Biochemist: The target is a bacterial HTH cro/C1-type domain-containing protein.

Target sequence: MKSLPNIHPGEVLLEEFIVPLGISQNALARATGVPPRRINEIVLGKRSVTADTAVRLAAALGTSERFWLGLQADYDLEEAHRALGPAVDRIARIAA

Starting minibinder: MDVYERIAEQVFEDLGVSEEEVAKARAHPDFARVRRQLRRIAELLAESAGEEEALKKMYRMLKRRVRKLLKLIEEEE

Backbone model:
């Protein structure tokens, strides 16, 4: 059964910031001081948003730093849940 | 009234899909997951950009995801 891909921070970056602002990925890379390949790989969902990148994106785009890190954390947690599947339900809580 | 529920209703209305398609989308487990994730994204964004901008982005993100979900459902039928 097919399911929707998880929401990667790169999708949010592209569709909700880069496109509406009318800027290129290269322009964002220049504004943030990162190699253009880093922006492209994040947009394609091939690269995680690190703390360094989150600080730079927040400064350039006017978000909080927690916005980008929160998106990445949520993505990572959902991916982990998909990989674990029902196994997580079988983990017993450690007795106090 | 829950503003996030109103956004979902507006998305389905703007997409112009049948009541049957709406029911199928709402029943799909990805719909509940995506709504929960997008609500959290909107809450994080509202901290810096304000609620109005956060809700506009949530609407756009939800509409895009619902469109994809409806496509997936159609392809499985």

Structural biologist: All structures and binding effects here are computed from models rather than measured.

Biochemist: The first trial is L44M/E76R. Binder L44 rests against target F67 and G70, and binder E76 hydrogen-bonds to target K2's backbone. What happens to affinity?

Structural biologist: There is no discernible predicted effect. M44 keeps only G70 and R76 just grazes K2, yet these losses seem tolerated. The starting design remains the parent sequence, the one we mutate next.

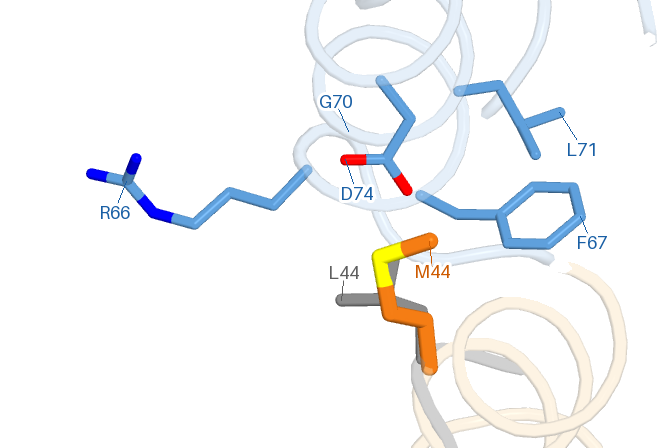
L44M near target F67 and G70, with the old side chain gray, the new one orange and target residues blue. Here and below, any dashes link polar atoms that lie close in one sampled model; a bond that most other predictions lack is treated as absent in the text.

Biochemist: Binder K57 touches target E16 and F17 and hydrogen-bonds to E16's backbone. Does K57E improve complementarity?

Structural biologist: No, predicted binding worsens. E57 loses those contacts and puts a negative charge near E16, probably repelling it.

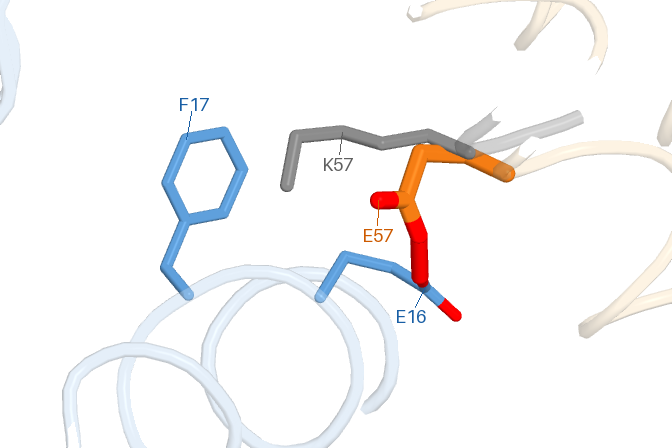
K57E beside target E16 and F17.

Biochemist: Binder V34 brushes target L4, and binder L38 leans on target I7. Is V34L/L38K deleterious?

Structural biologist: Yes, severely so in the prediction. L34 only skims L4 and I7, while K38 still meets I7. A charge against that hydrophobic side chain may be costly, but neither mutation is isolated.

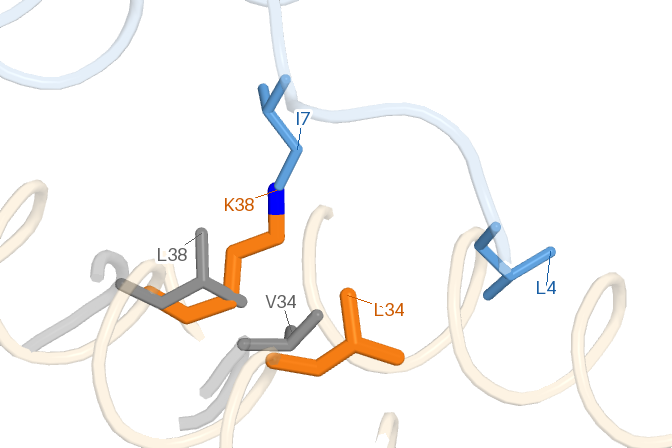
V34L/L38K with target L4 and I7.

Biochemist: Binder Q37 hydrogen-bonds to target N6 and touches I7. Is Q37R an upgrade or a downgrade?

Structural biologist: A predicted upgrade, and it enters the parent sequence. R37 keeps both interactions, adds a hydrogen bond to I7's backbone, reaches target D74 and takes over a salt bridge with target E78 from binder R33. Its length and positive charge likely let it span the loop and the acidic helix.

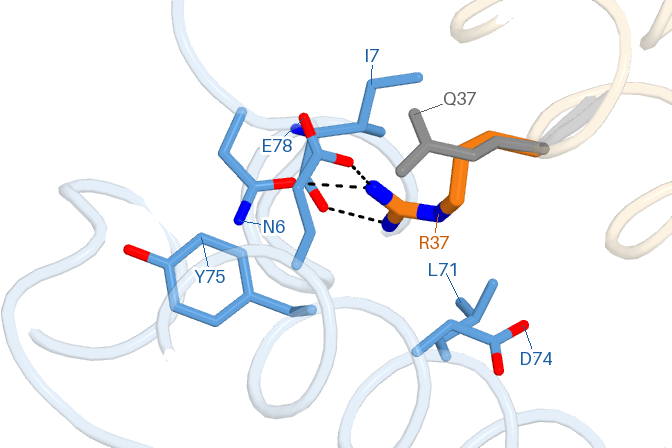
Q37R among target N6, I7, D74 and E78.

Biochemist: Binder R37 now links target N6, I7, D74 and E78, while binder I41 contacts target F67 and L71. Would R37T/I41L bind any differently?

Structural biologist: Yes, more weakly in the model. T37 touches I7 and hydrogen-bonds to E78, but loses D74, the loop hydrogen bonds and the salt bridge. L41 keeps its partners and adds target V12, so threonine is the likelier cause.

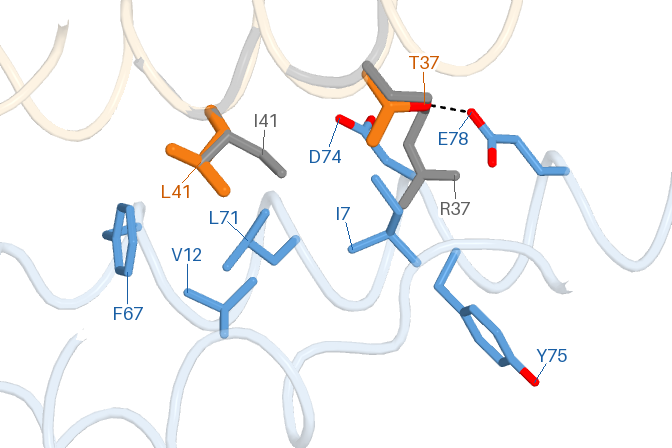
R37T/I41L with target I7, V12, F67, L71 and E78.

Biochemist: Would R37D, replacing that same arginine alone, bind less well than the parent sequence?

Structural biologist: Yes, far less well, by prediction. D37 retains only a faint contact with target I7. Aspartate is probably too short, and its charge is ill suited to target D74 and E78.

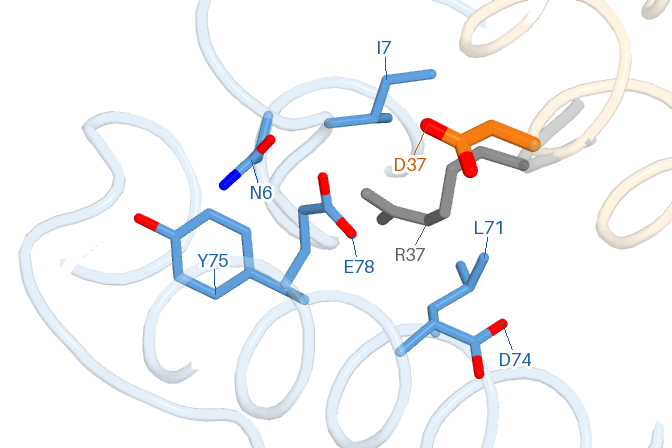
R37D near target I7, D74 and E78.

Biochemist: Binder D30 touches target S3 and L4, hydrogen-bonding to L4's backbone, and binder K57 lies against target E16 and F17. How does D30S/K57L affect affinity?

Structural biologist: Predicted affinity increases, and both mutations carry forward. S30 keeps the L4 interactions, L57 rests on E16, and binder H28 gains a hydrogen bond to target K2's backbone. A smaller, neutral residue may fit the target's N-terminal loop better, though either mutation could be responsible.

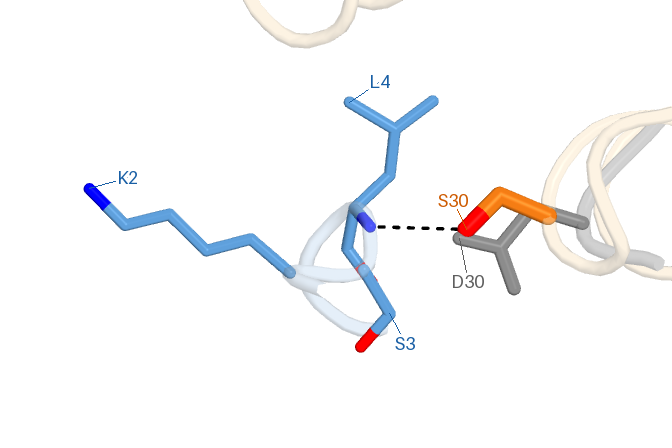
D30S beside target K2, S3 and L4.

Biochemist: Binder L72 nestles against target K2 and S3. Does L72A make a better fit?

Structural biologist: No, modelled binding worsens. A72 has no stable target contact, and binder E76 stops packing against K2. Leucine's bulk probably supports this end of the target.

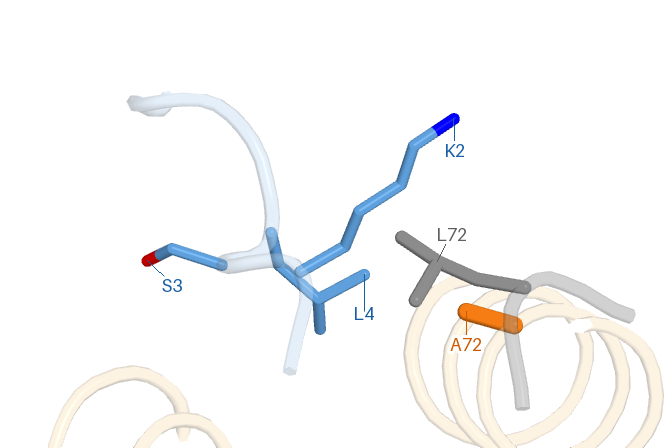
L72A near target K2, S3 and L4.

Biochemist: Binder R37 joins the target's loop to D74 and E78, and binder R60 forms a salt bridge with target E16. Is R37H/R60I harmful?

Structural biologist: Yes, predicted binding is far worse. The model finds no reliable arrangement of the complex, so I can't describe new contacts. Losing both arginines opposite acidic residues is a plausible cause.

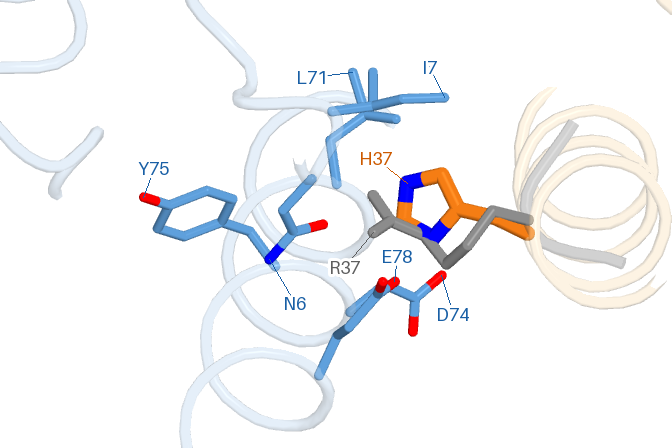
R37H with target N6, I7, D74 and E78.

Biochemist: Binder L57 contacts target E16, and binder K68 grazes target L4. Is L57F/K68A a step up or down?

Structural biologist: A predicted step down. F57 adds target V12 and A68 still grazes L4, but binder M61 loses V12 and binder S48 loses target S64. The ring may displace its neighbors, though K68A could also contribute.

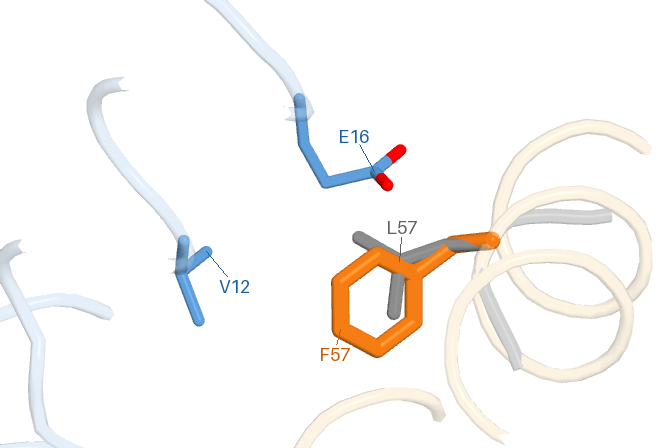
L57F beside target V12 and E16.

Biochemist: Binder V34 lies at the edge of target L4, and binder L72 against target K2 and S3. Would V34L/L72D change binding?

Structural biologist: Yes, it is expected to be much weaker. L34 skims L4 and I7, and D72 hardly reaches K2 and L4. Losing leucine's packing would fit the L72A result, but V34L may share the blame.

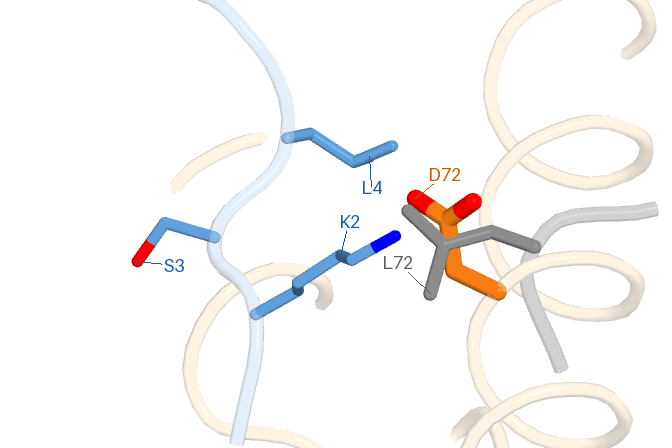
L72D near target K2, S3 and L4.

Biochemist: Binder R33 touches target E78 but lies near the like-charged target R82, and binder L45 contacts target F67. Would R33L/L45A bind less well?

Structural biologist: No, it is predicted to bind better and becomes the parent sequence. L33 keeps the E78 contact, while A45 only brushes F67. Binder R36 takes over the E78 salt bridge from R37, which now meets target Y75. Relieving repulsion from R82 may help, although the mutations aren't separated.

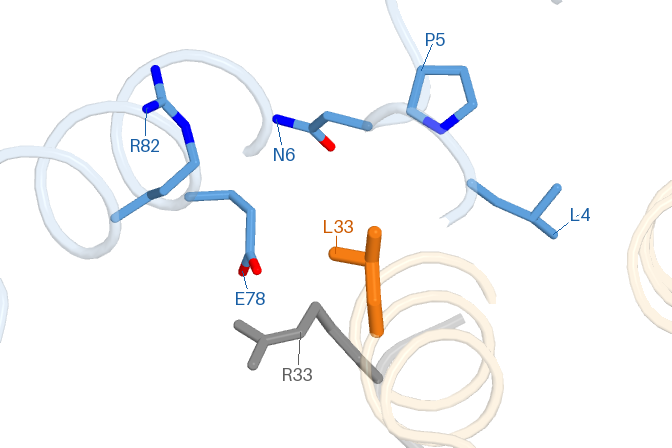
R33L with target E78 and R82.

Biochemist: Binder R37 engages target N6, I7, D74 and Y75, and binder L57 touches target E16. What does reverting both, R37Q/L57K, do to affinity?

Structural biologist: Predicted affinity decreases. Q37 keeps the loop hydrogen bonds but trades D74 and Y75 for target E78, and K57 regains target F17. This fits the earlier preference for arginine, without excluding an effect at 57.

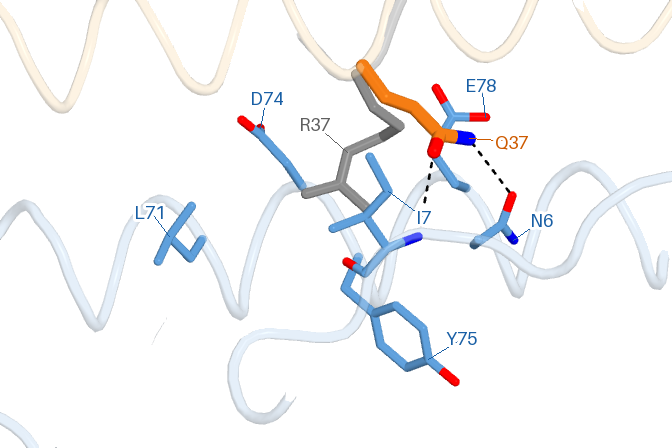
R37Q among target N6, I7, D74, Y75 and E78.

Biochemist: Binder S30 hydrogen-bonds to target L4's backbone, and binder R37 to target N6 and I7. Does S30Y/R37I improve complementarity?

Structural biologist: No, computed binding worsens sharply. Y30 touches only L4 and I37 only I7. Those hydrogen bonds all vanish, suggesting that packing alone cannot replace them.

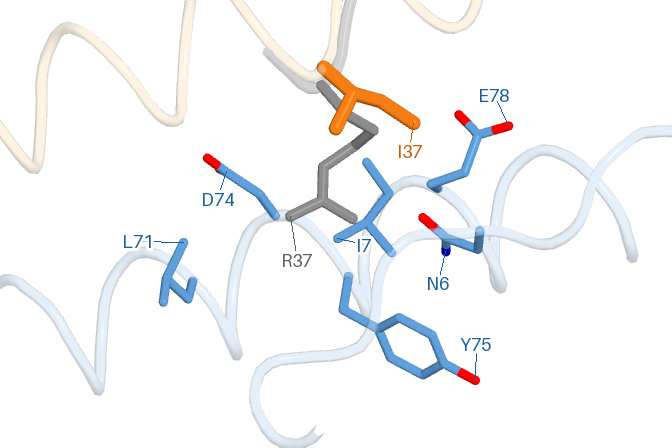
R37I near target N6, I7, D74 and Y75.

Biochemist: With binder S30 bonded to target L4 and binder A45 just short of target F67, is S30Y/A45W deleterious?

Structural biologist: Yes, strongly so in the model. Y30 meets L4 and P5 without the hydrogen bond, and W45 reaches target F17, T63 and F67. Binder L38 and I41 both lose target I7, so the added bulk may push the helix out of place.

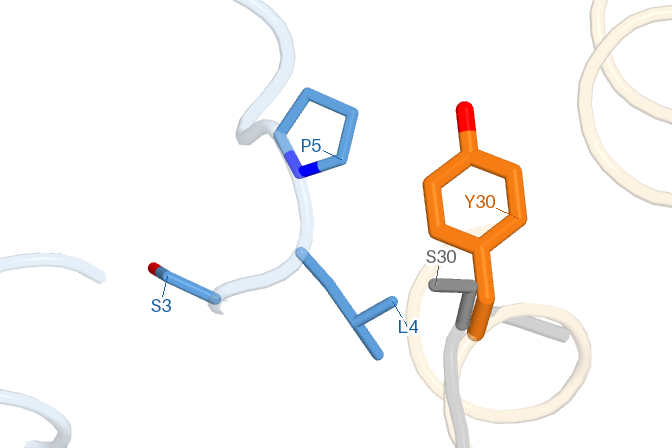
S30Y beside target S3, L4 and P5.

Biochemist: Binder L57 rests on target E16. Binder R65 hydrogen-bonds to target P5's backbone, touches I7 and forms a salt bridge with E11. Is L57T/R65V an upgrade or a downgrade?

Structural biologist: A predicted downgrade. T57 keeps E16, but V65 merely grazes target L4. Binder K68 picks up E11, yet the lost arginine contacts remain the likelier cause.

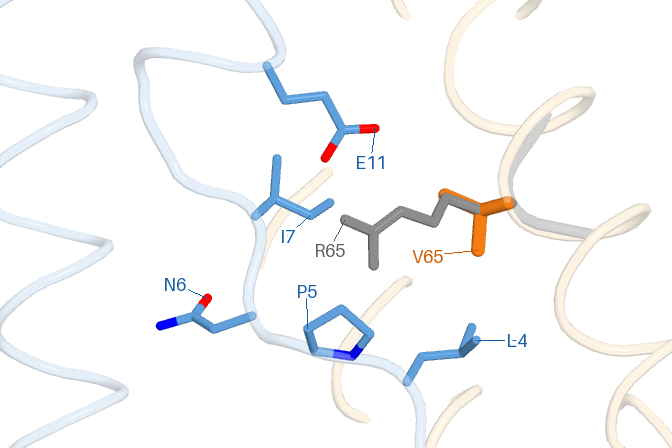
R65V with target L4, P5, I7 and E11.

Biochemist: Binder L33 sits against target E78. Would L33H bind any differently?

Structural biologist: Yes, more weakly, the model predicts. H33 makes little contact with E78, and binder R37 loses target Y75. Leucine may fit this spot better than a rigid, polar ring.

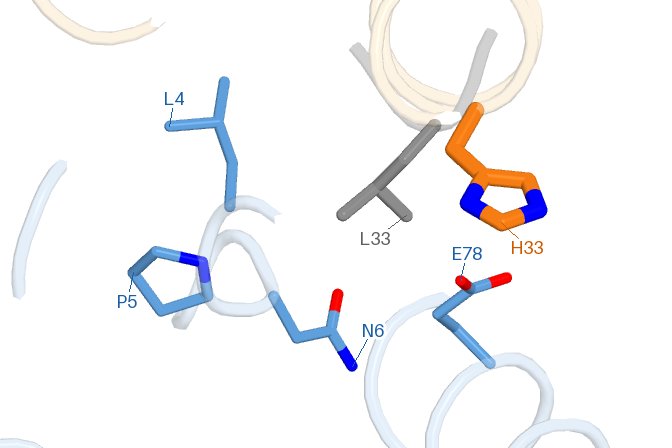
L33H near target L4, P5, N6 and E78.

Biochemist: Which design is best overall?

Structural biologist: The one carrying D30S/R33L/Q37R/L45A/K57L, predicted to bind far better than the start, with a confidently modelled interface.

Final sequence: MDVYERIAEQVFEDLGVSEEEVAKARAHPSFALVRRRLRRIAELAAESAGEEEALKLMYRMLKRRVRKLLKLIEEEE

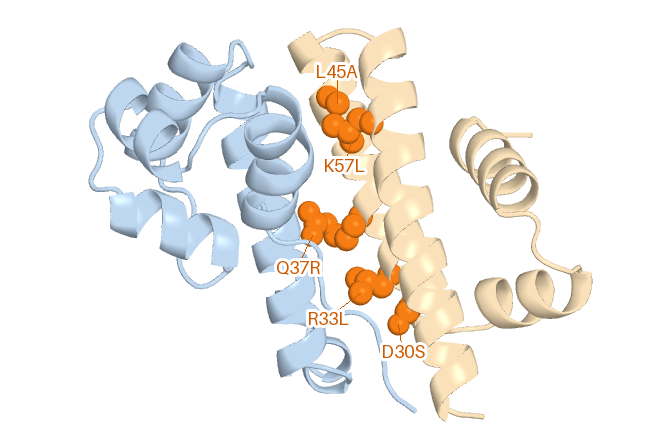
The final complex, with the target pale blue, the binder pale orange and side chains that differ from the start as orange spheres.

Biochemist: What does this target want from a binder?

Structural biologist: The predictions most clearly favor arginine at binder position 37, reaching from target N6 and I7 to D74 and Y75. Binder arginines 36, 40, 60, 64 and 65 pair with target E78, D74, E16 and E11, though none is tested alone. Hydrophobic binder L38, I41, L44 and M61 cover target I7, V12, F67 and L71.

Along the target's N-terminal loop, the predictions favor leucine's bulk at binder 72 and a small hydrogen-bonding residue at 30. Leucine also suits binder 33 and 57, and alanine suffices at 45, although the gains at 30, 33, 45 and 57 all come in pairs.

They disfavor acids at binder 37 and 57, alanine at 72 and histidine at 33. On paired evidence only, they also argue against large aromatics at 30, 45 and 57, leucine at 34, lysine at 38 and removing the arginines at 60 and 65.